# Substitutions in a nanobody against a Weissella YafQ family toxin

An aspartate on one helix of the target lay at the centre of the site, touched by all three CDR loops of the starting binder. The target was a YafQ family toxin from a Weissella type II toxin-antitoxin system, and the binder was a 122-residue nanobody.

Target sequence: MYEIKFSKRFLKDIDNLQFDFNLSQQEIRMAKNEIFDAVDMLAENGTLPAEYFDHELKERPWVGFNEFHVFSDLLVVYFRIDAKQRIRMVRIRNHSNLRQGEE

Starting nanobody: QVQLVESGGGSVQPGESLRLSCQASGRIYDLNSVAWYRQAPGKQRELVARIFRRGITNYGDSAWGRFTISRDNTRNTVYLQMTSLNVEDTAVYYCNGRRVSYGDVPEIIDYWGRGTQVTVSS

This is the structural model for those sequences.
């Protein structure tokens, strides 16, 4: 089981979901549910099911970080430290689909 | 905060089946996942099965092929259906609920029931 840490920036990203993604209150609740369901699976398994499209990031500044999808347009960035059985939740970013789903 | 109450334990003979139930004081769907753990005398507590809110399931090695976890949100209950029981399945079975909260000090919170005894003996 992995210990989960939440960075201050991740928590700020959570608080800004409405402004960053133009989401309704219901959509914010659904996004949080999906994000924290994924966090629970990461804590238990260290990995995510295929539908999250979890993958390693290859470009600076994110080399060595992982990213998974929530909906088609939210991207959640985390860093896994296997030697310590620890996962850090780092950022939530938008994606090109944010432009299409912002209504 | 969340109270979990197990039921359905008892004594059975090898080869028989038993269904455990776990009810929550709040909505079971508000938990990110619910699990069954067991602890036999002299052993460490081990995962038997976990069901995540999206319906994805994990099974521990001890449960493989014989046990099924399921959730009924209408009855606010998580079940463990156990089949082909053997003496090594004798243990106290615990319901675990997990909630991932965020805030100023975010945390993973585990809730535990008091357990239900399952005894398999000839």
């Amino acid at each position: 089981m992995y210990e989960i840490k939440f960075s201050k920036r991740f928590l700020k990203d959570i608080d800004n979901l409405q402004f960053d993604f133009n989401l309704s209150q219901q959509e914010i609740r659904m996004a949080k549910n999906e994000i924290f369901d994924a966090v629970d699976m990461l804590a238990e398994n260290g990995t995510l099911p295929a539908e999250y499209f979890d993958h390693e990031l290859k470009e600076r500044p994110w080399v060595g970080f992982n990213e998974f999808h929530v909906f088609s347009d939210l991207l959640v960035v985390y860093f896994r430290i296997d030697a310590k059985q620890r996962i850090r939740m780092v950022r939530i970013r938008n994606h090109s689909n944010l432009r299409q789903g912002e209504e | 905060q969340v109270q979990l109450v197990e039921s359905g334990g008892g004594s059975v003979q090898p080869g028989e089946s038993l269904r455990l139930s776990c009810q929550a004081s709040g909505r079971i769907y508000d938990l990110n996942s619910v699990a069954w753990y067991r602890q036999a005398p002299g052993k460490q507590r081990e995962l038997v099965a976990r069901i995540f809110r999206r319906g994805i399931t994990n099974y521990g090695d001890s449960a493989w092929g014989r046990f099924t976890i399921s959730r009924d949100n209408t009855r606010n209950t998580v079940y463990l259906q156990m089949t082909s029981l053997n003496v090594e399945d004798t243990a106290v079975y615990y319901c675990n609920g997990r909630r991932v909260s965020y805030g100023d000090v975010p945390e993973i919170i585990d809730y535990w029931g008091r357990g239900t005894q399952v005894t398999v003996s000839s």

Every structure and binding verdict here came from computation, and none from experiment. Numbering runs sequentially along each chain, without an antibody scheme. The parent sequence means the best design at the time.

## Asn58 to Leu and Asp104 to Glu

Binder Asn58 in CDR2 hydrogen-bonded to target Asn45, while Asp104 in CDR3 had no steady contact. Carrying both substitutions, the binder was impaired in predicted binding relative to the parent sequence. It could not be placed reliably. Leucine cannot make that hydrogen bond, but either change could have been responsible.

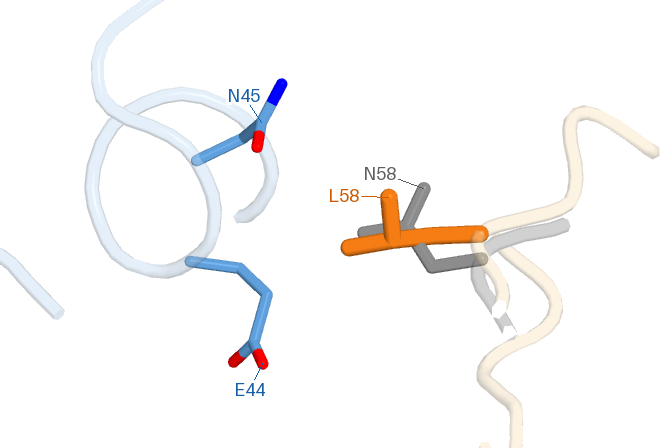
Asn58 to Leu near target Glu44 and Asn45, with the old side chain gray, the new one orange and target residues blue. These views use one predicted model apiece and draw its polar contacts as dashes; a bond that most other predictions lack is treated as absent in the text.

## Asn32 to Ile and Gly103 to Met

In CDR1, Asn32 hydrogen-bonded to target Asp37 and lay against Asp40; CDR3's Gly103 had no regular partner. The pair made the nanobody a far poorer predicted binder, with no dependable pose. Losing a polar contact or stiffening CDR3 might explain this.

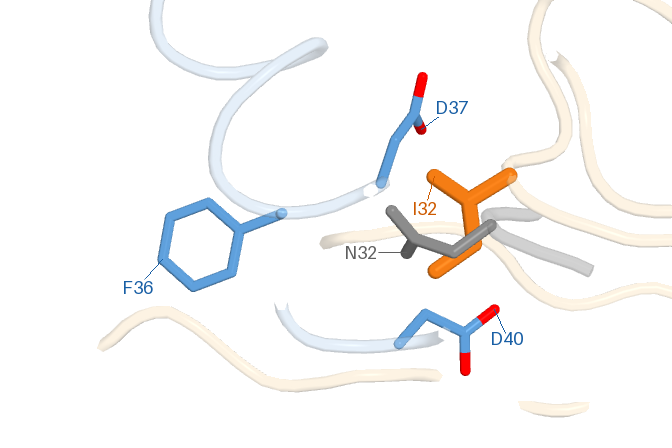
Asn32 to Ile beside target Phe36, Asp37 and Asp40.

## Pro106 to Gly

Pro106 in CDR3 rested on target Phe6 and Leu11. The glycine variant's computed affinity was higher, and it became the parent sequence. Gly106 only grazed Phe6, and binder Ile56 lost contact with target Met41. The contacts did not explain the gain; added loop freedom possibly did.

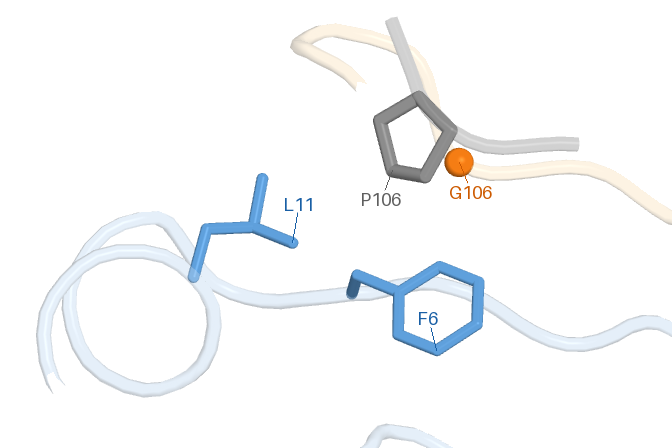
Pro106 to Gly beside target Phe6 and Leu11.

## Phe52 to His and Ile108 to Tyr

CDR2's Phe52 lay across target Asp40, Met41 and Glu44, and CDR3's Ile108 touched target Met1. With both substitutions, predicted association was strongly disfavored. No reliable pose emerged. Histidine may have been too polar for the Met41 surface, though its effect was not isolated.

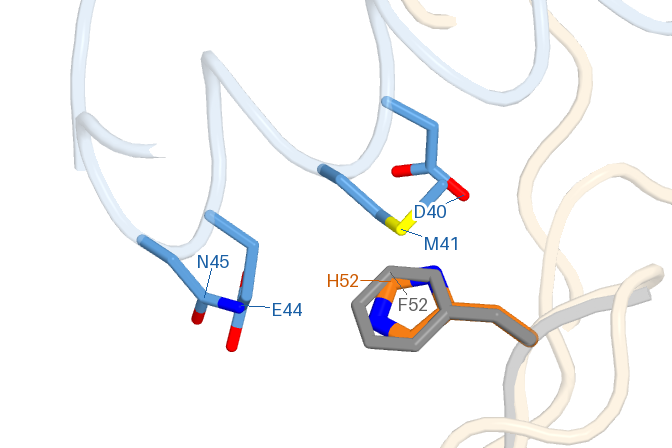
Phe52 to His, overlaid on the earlier pose, with target Asp40, Met41, Glu44 and Asn45.

## Phe52 to Tyr and Gly106 to Leu

Binder Phe52 covered target Met41 and its acidic neighbours, while Gly106 brushed target Phe6. With these changes, the nanobody was expected to bind far worse. Its placement was uncertain, and either the added hydroxyl or the bulkier loop residue could have interfered.

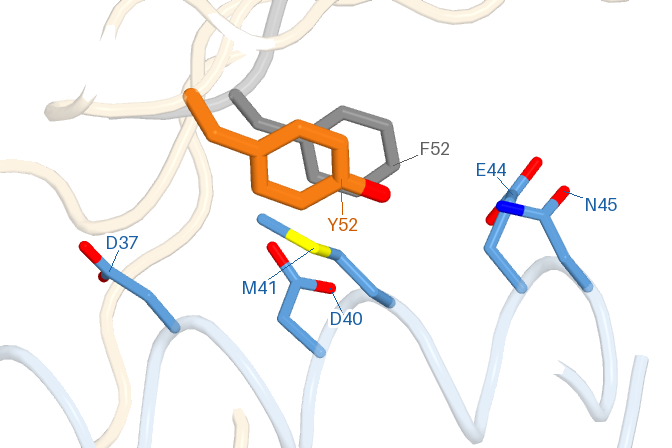
Phe52 to Tyr among target Asp37, Asp40, Met41 and Glu44.

## Phe52 to Ile

Here only the binder's ring over target Asp40, Met41 and Glu44 was replaced. The variant was modelled to bind much less strongly than the parent sequence, and had no trustworthy pose. Isoleucine is also nonpolar, so the flat shape of phenylalanine probably mattered.

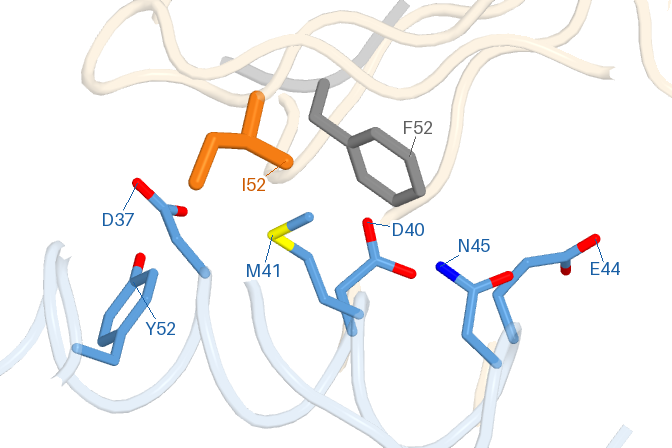
Phe52 to Ile near target Asp40, Met41, Glu44 and Tyr52.

## Arg54 to Lys and Glu107 to Leu

Arg54 in CDR2 formed salt bridges with target Glu34 and Glu51 and hydrogen-bonded to Tyr52; Glu107 in CDR3 skimmed target Phe6. Carrying both substitutions, the binder improved in predicted binding, and both were kept. Lys54 retained the salt bridges and touched Tyr52 without the hydrogen bond, while Leu107 had no steady contact. Removing a negative charge near an acidic, partly nonpolar surface may have helped, but neither change was tested alone.

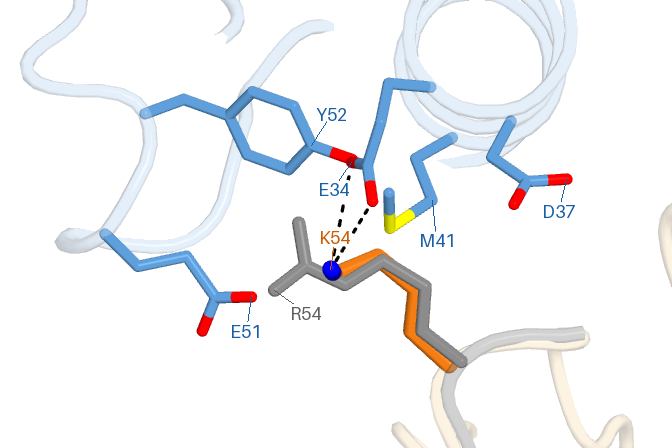
Arg54 to Lys with target Glu34, Glu51 and Tyr52.

## Phe52 to Tyr and Val100 to Ile

Binder Phe52 contacted target Asp40, Met41 and Glu44, and CDR3's Val100 sat against target Phe36, Val39 and Asp40. Together the substitutions made a far poorer predicted binder. The new tyrosine lost Glu44, Ile100 exchanged Val39 for Phe6, and binder Lys54 left target Tyr52. Extra bulk at either position may have disturbed a close fit.

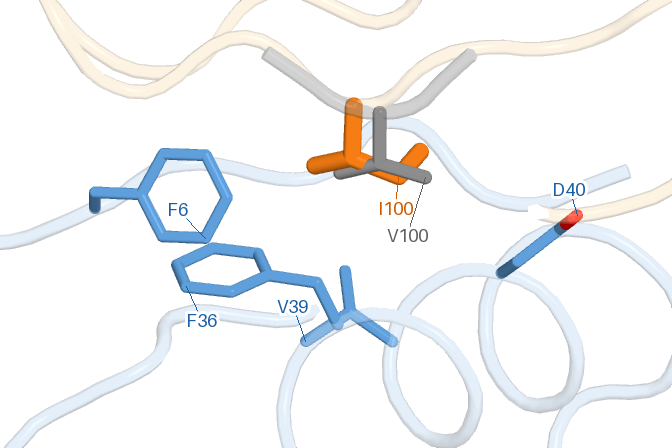
Val100 to Ile among target Phe6, Phe36, Val39 and Asp40.

## Gly106 to Phe

Binder Gly106 lightly touched target Ile4 and Phe6. The variant's computed affinity was lower than that of the parent sequence. The ring found no stable contact, suggesting that this position benefited more from flexibility than from hydrophobic bulk.

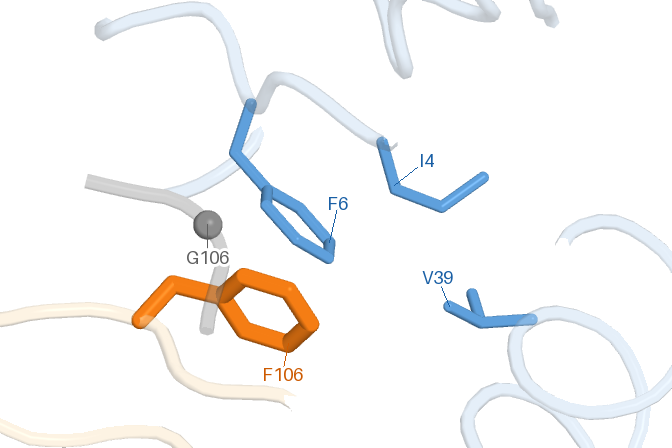
Gly106 to Phe near target Ile4, Phe6 and Val39.

## Ser101 to Tyr and Asp104 to Met

In CDR3, Ser101 grazed target Phe6 and Asp104 grazed target Leu11. For this variant, modelled association was disfavored. Tyr101 still only brushed Phe6 and Met104 had no steady partner, so the larger side chains apparently added no useful packing.

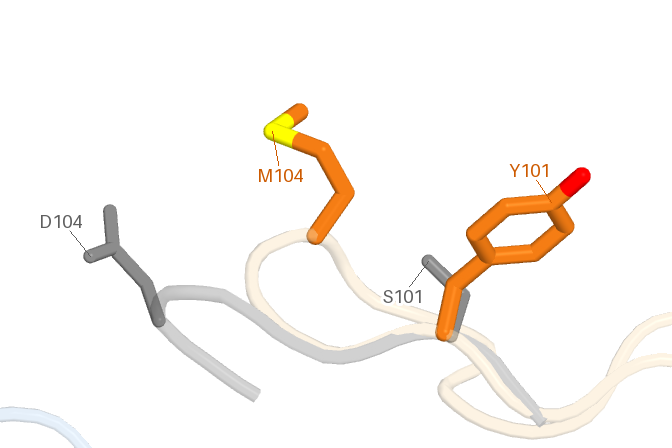
Ser101 to Tyr and Asp104 to Met, with the old binder overlaid on the new pose.

## Tyr102 to His

Tyr102 in CDR3 nestled against target Phe6, Leu11, Ile14 and Phe36. With histidine there, the nanobody was expected to bind about equally well, and the parent sequence stayed. His102 kept all those partners except Phe6, so a smaller ring seemed sufficient.

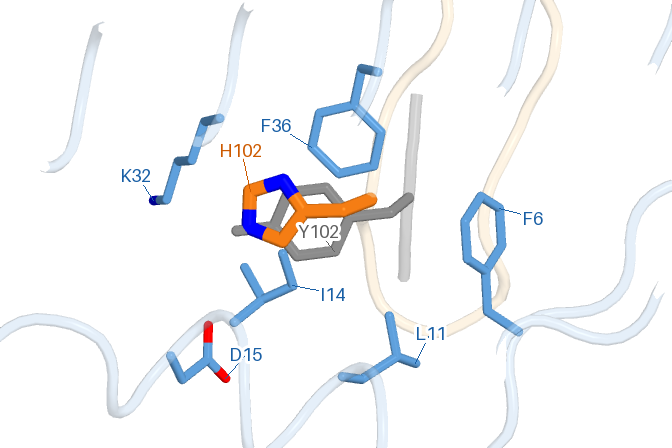
Tyr102 to His among target Phe6, Leu11, Ile14 and Phe36.

## Ile108 to Thr

Binder Ile108 leaned on target Met1. The threonine variant was predicted to bind much less strongly. Thr108 made no lasting contact, probably being too short and polar to cover that surface.

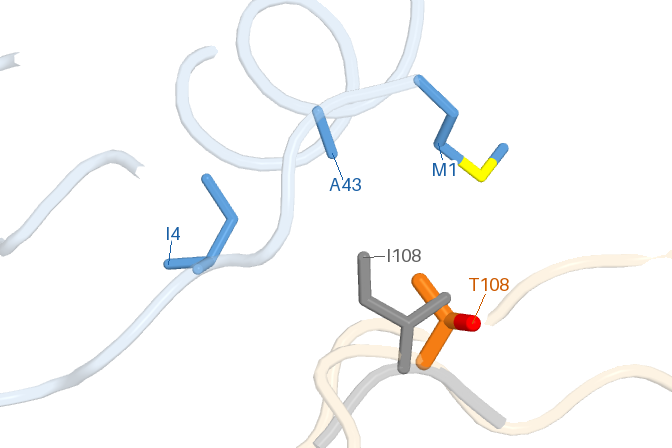
Ile108 to Thr near target Met1, Ile4 and Ala43.

## Tyr102 to Arg and Ile108 to Tyr

Binder Tyr102 occupied the nonpolar patch around target Leu11, and Ile108 touched target Met1. Carrying both substitutions, the binder improved in computed binding and became the parent sequence. Arg102 kept Leu11 and formed a salt bridge with target Asp15, while Tyr108 packed against and hydrogen-bonded to target Asp40. Binder Arg53 also gained a hydrogen bond to target Asn33. Either new residue may have helped by pairing with a carboxylate.

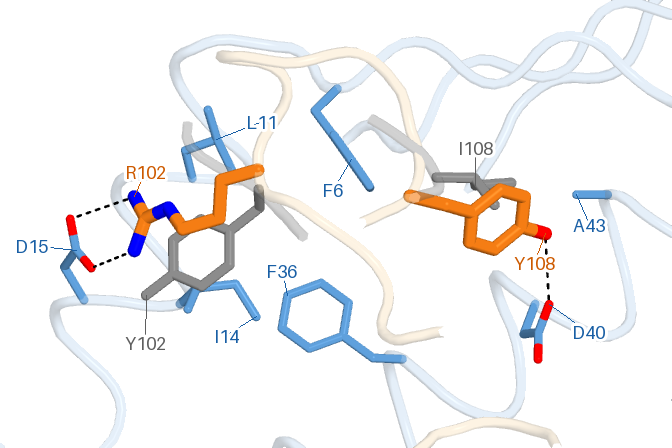
Tyr102 to Arg and Ile108 to Tyr with target Leu11, Asp15, Phe36 and Asp40.

## Ser33 to Asn

Ser33 in CDR1 hydrogen-bonded to target Asp40. Asparagine made the nanobody a far poorer predicted binder. The bond survived, but the pose shifted and binder Asn32 lost target Phe36, Asp37 and Asp40. New hydrogen bonds elsewhere did not compensate, suggesting room for only a small side chain.

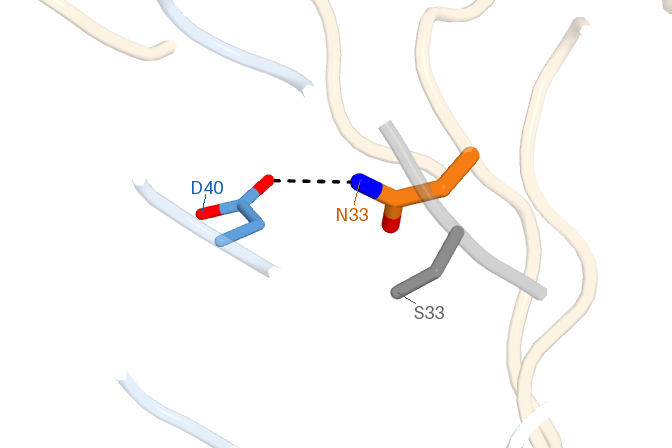
Ser33 to Asn beside target Asp40.

## Arg102 to Phe

Binder Arg102 touched target Leu11 and paired with Asp15. The variant's predicted affinity was lower. Phe102 instead contacted Ile14 and Phe36, and binder Arg53 lost its bond to target Asn33. The salt bridge appeared to be worth more than ring packing here.

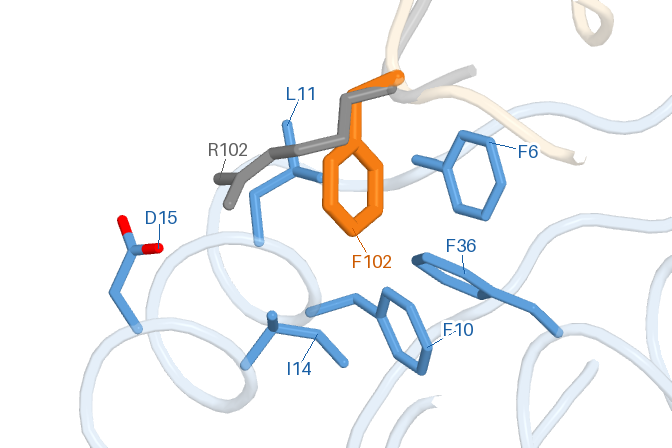
Arg102 to Phe among target Leu11, Ile14, Asp15 and Phe36.

## Asp110 to Tyr

Asp110 in CDR3 had no steady contact with the target. With tyrosine, computed association was favored over the parent sequence, and the substitution was kept. Tyr110 had no steady partner either, so contacts gave no explanation. Reduced repulsion from the acidic site was one possibility.

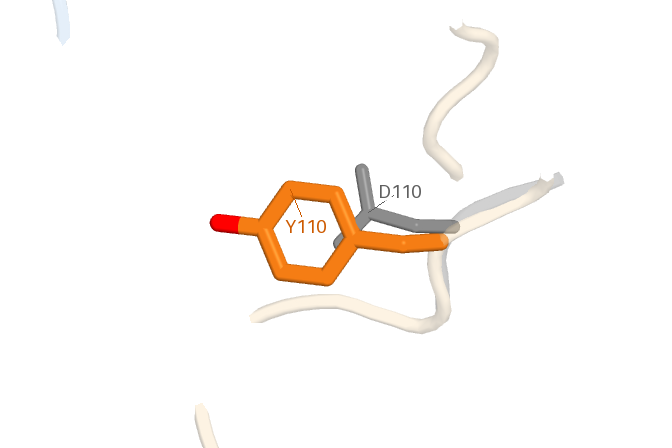
Asp110 to Tyr, with no target residue close enough to draw.

## Arg98 to Phe

Arg98 in CDR3 formed salt bridges with target Asp40 and Glu44. With phenylalanine there, the nanobody was expected to bind far worse. It could not be positioned with confidence. A neutral ring cannot pair with either carboxylate, so a central anchor was probably lost.

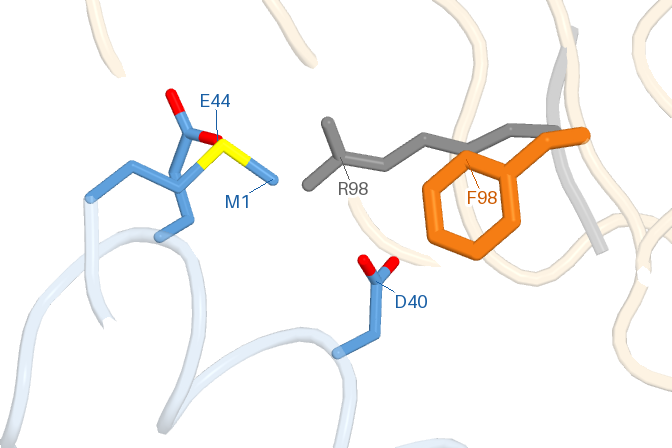
Arg98 to Phe, overlaid on the earlier pose, with target Met1, Asp40 and Glu44.

## Asn32 to Arg

Binder Asn32 hydrogen-bonded to target Asp37 and touched Asp40. The arginine variant was modelled to bind less strongly than the parent sequence. Arg32 nevertheless formed a salt bridge with Asp37 and hydrogen-bonded to target Asn33. Binder Val100 lost contact with Asp40, so crowding may have outweighed these gains.

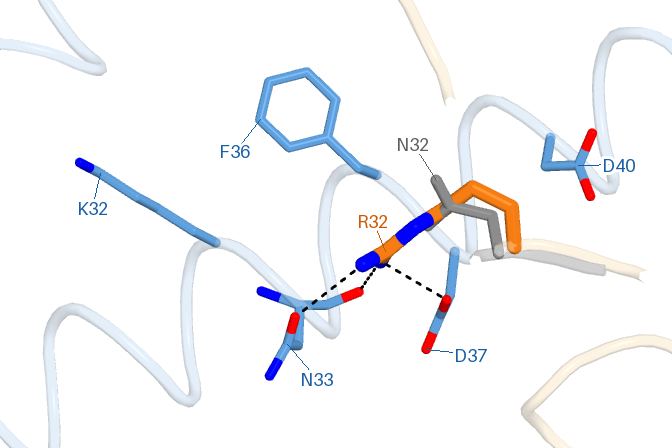
Asn32 to Arg among target Asn33, Phe36, Asp37 and Asp40.

## Arg50 to Trp and Tyr108 to Phe

CDR2's Arg50 formed a salt bridge with target Glu44, while binder Tyr108 touched target Met1 and hydrogen-bonded to Asp40. Carrying both substitutions, the binder was greatly impaired in predicted binding. Trp50 still lay against Glu44, and Phe108 contacted target Met1, Asp40 and Ala43. The salt bridge and the hydrogen bond were both gone, and either loss could have been responsible.

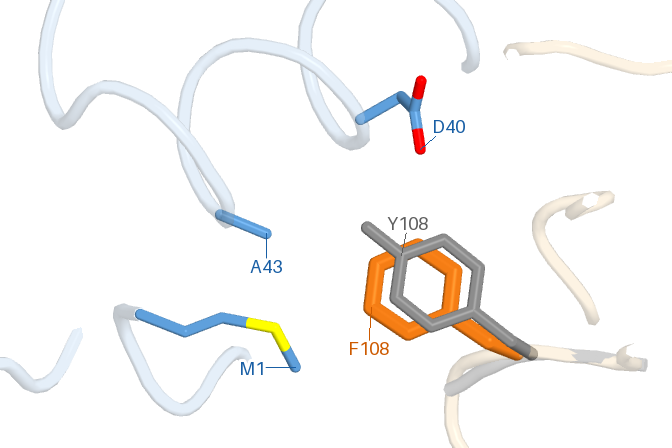
Tyr108 to Phe beside target Met1, Asp40 and Ala43.

## The final design and what the target favored

The best design carried Arg54 to Lys, Tyr102 to Arg, Pro106 to Gly, Glu107 to Leu, Ile108 to Tyr and Asp110 to Tyr. It was predicted to bind far better than the starting nanobody, with a confidently modelled interface.

Final nanobody: QVQLVESGGGSVQPGESLRLSCQASGRIYDLNSVAWYRQAPGKQRELVARIFRKGITNYGDSAWGRFTISRDNTRNTVYLQMTSLNVEDTAVYYCNGRRVSRGDVGLYIYYWGRGTQVTVSS

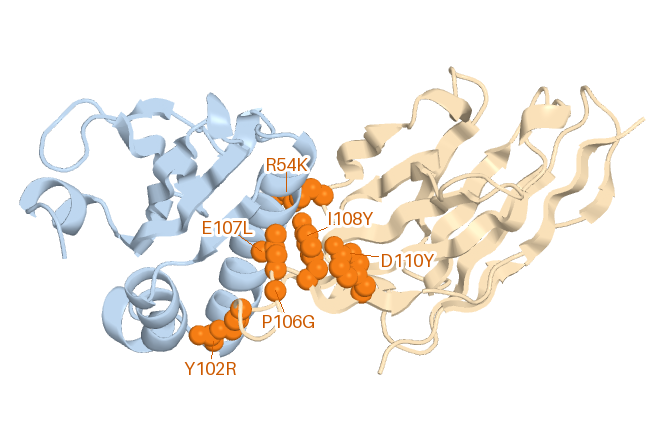
The final complex, with the target pale blue, the binder pale orange and side chains that differ from the start as orange spheres.

The predictions favored positive charges and hydrogen-bond donors facing this acidic site. Binder Ser33, Arg98 and Tyr108 converged on target Asp40, and binder Arg50 and Arg98 paired with target Glu44. Further salt bridges joined binder Arg53 to target Asp37, Lys54 to target Glu34 and Glu51, and Arg102 to target Asp15. Nonpolar packing came from the binder's flat Phe52 ring over target Met41, and from its Val100 and Leu107 against target Phe6 and Val39.

They also favored a small polar side chain at binder position 33, asparagine at 32, glycine at 106 and enough size at 108 to reach the target. They argued against replacing Phe52, trading salt-bridging arginines for aromatic rings, or adding bulk around the tip of CDR3 where it found no partner.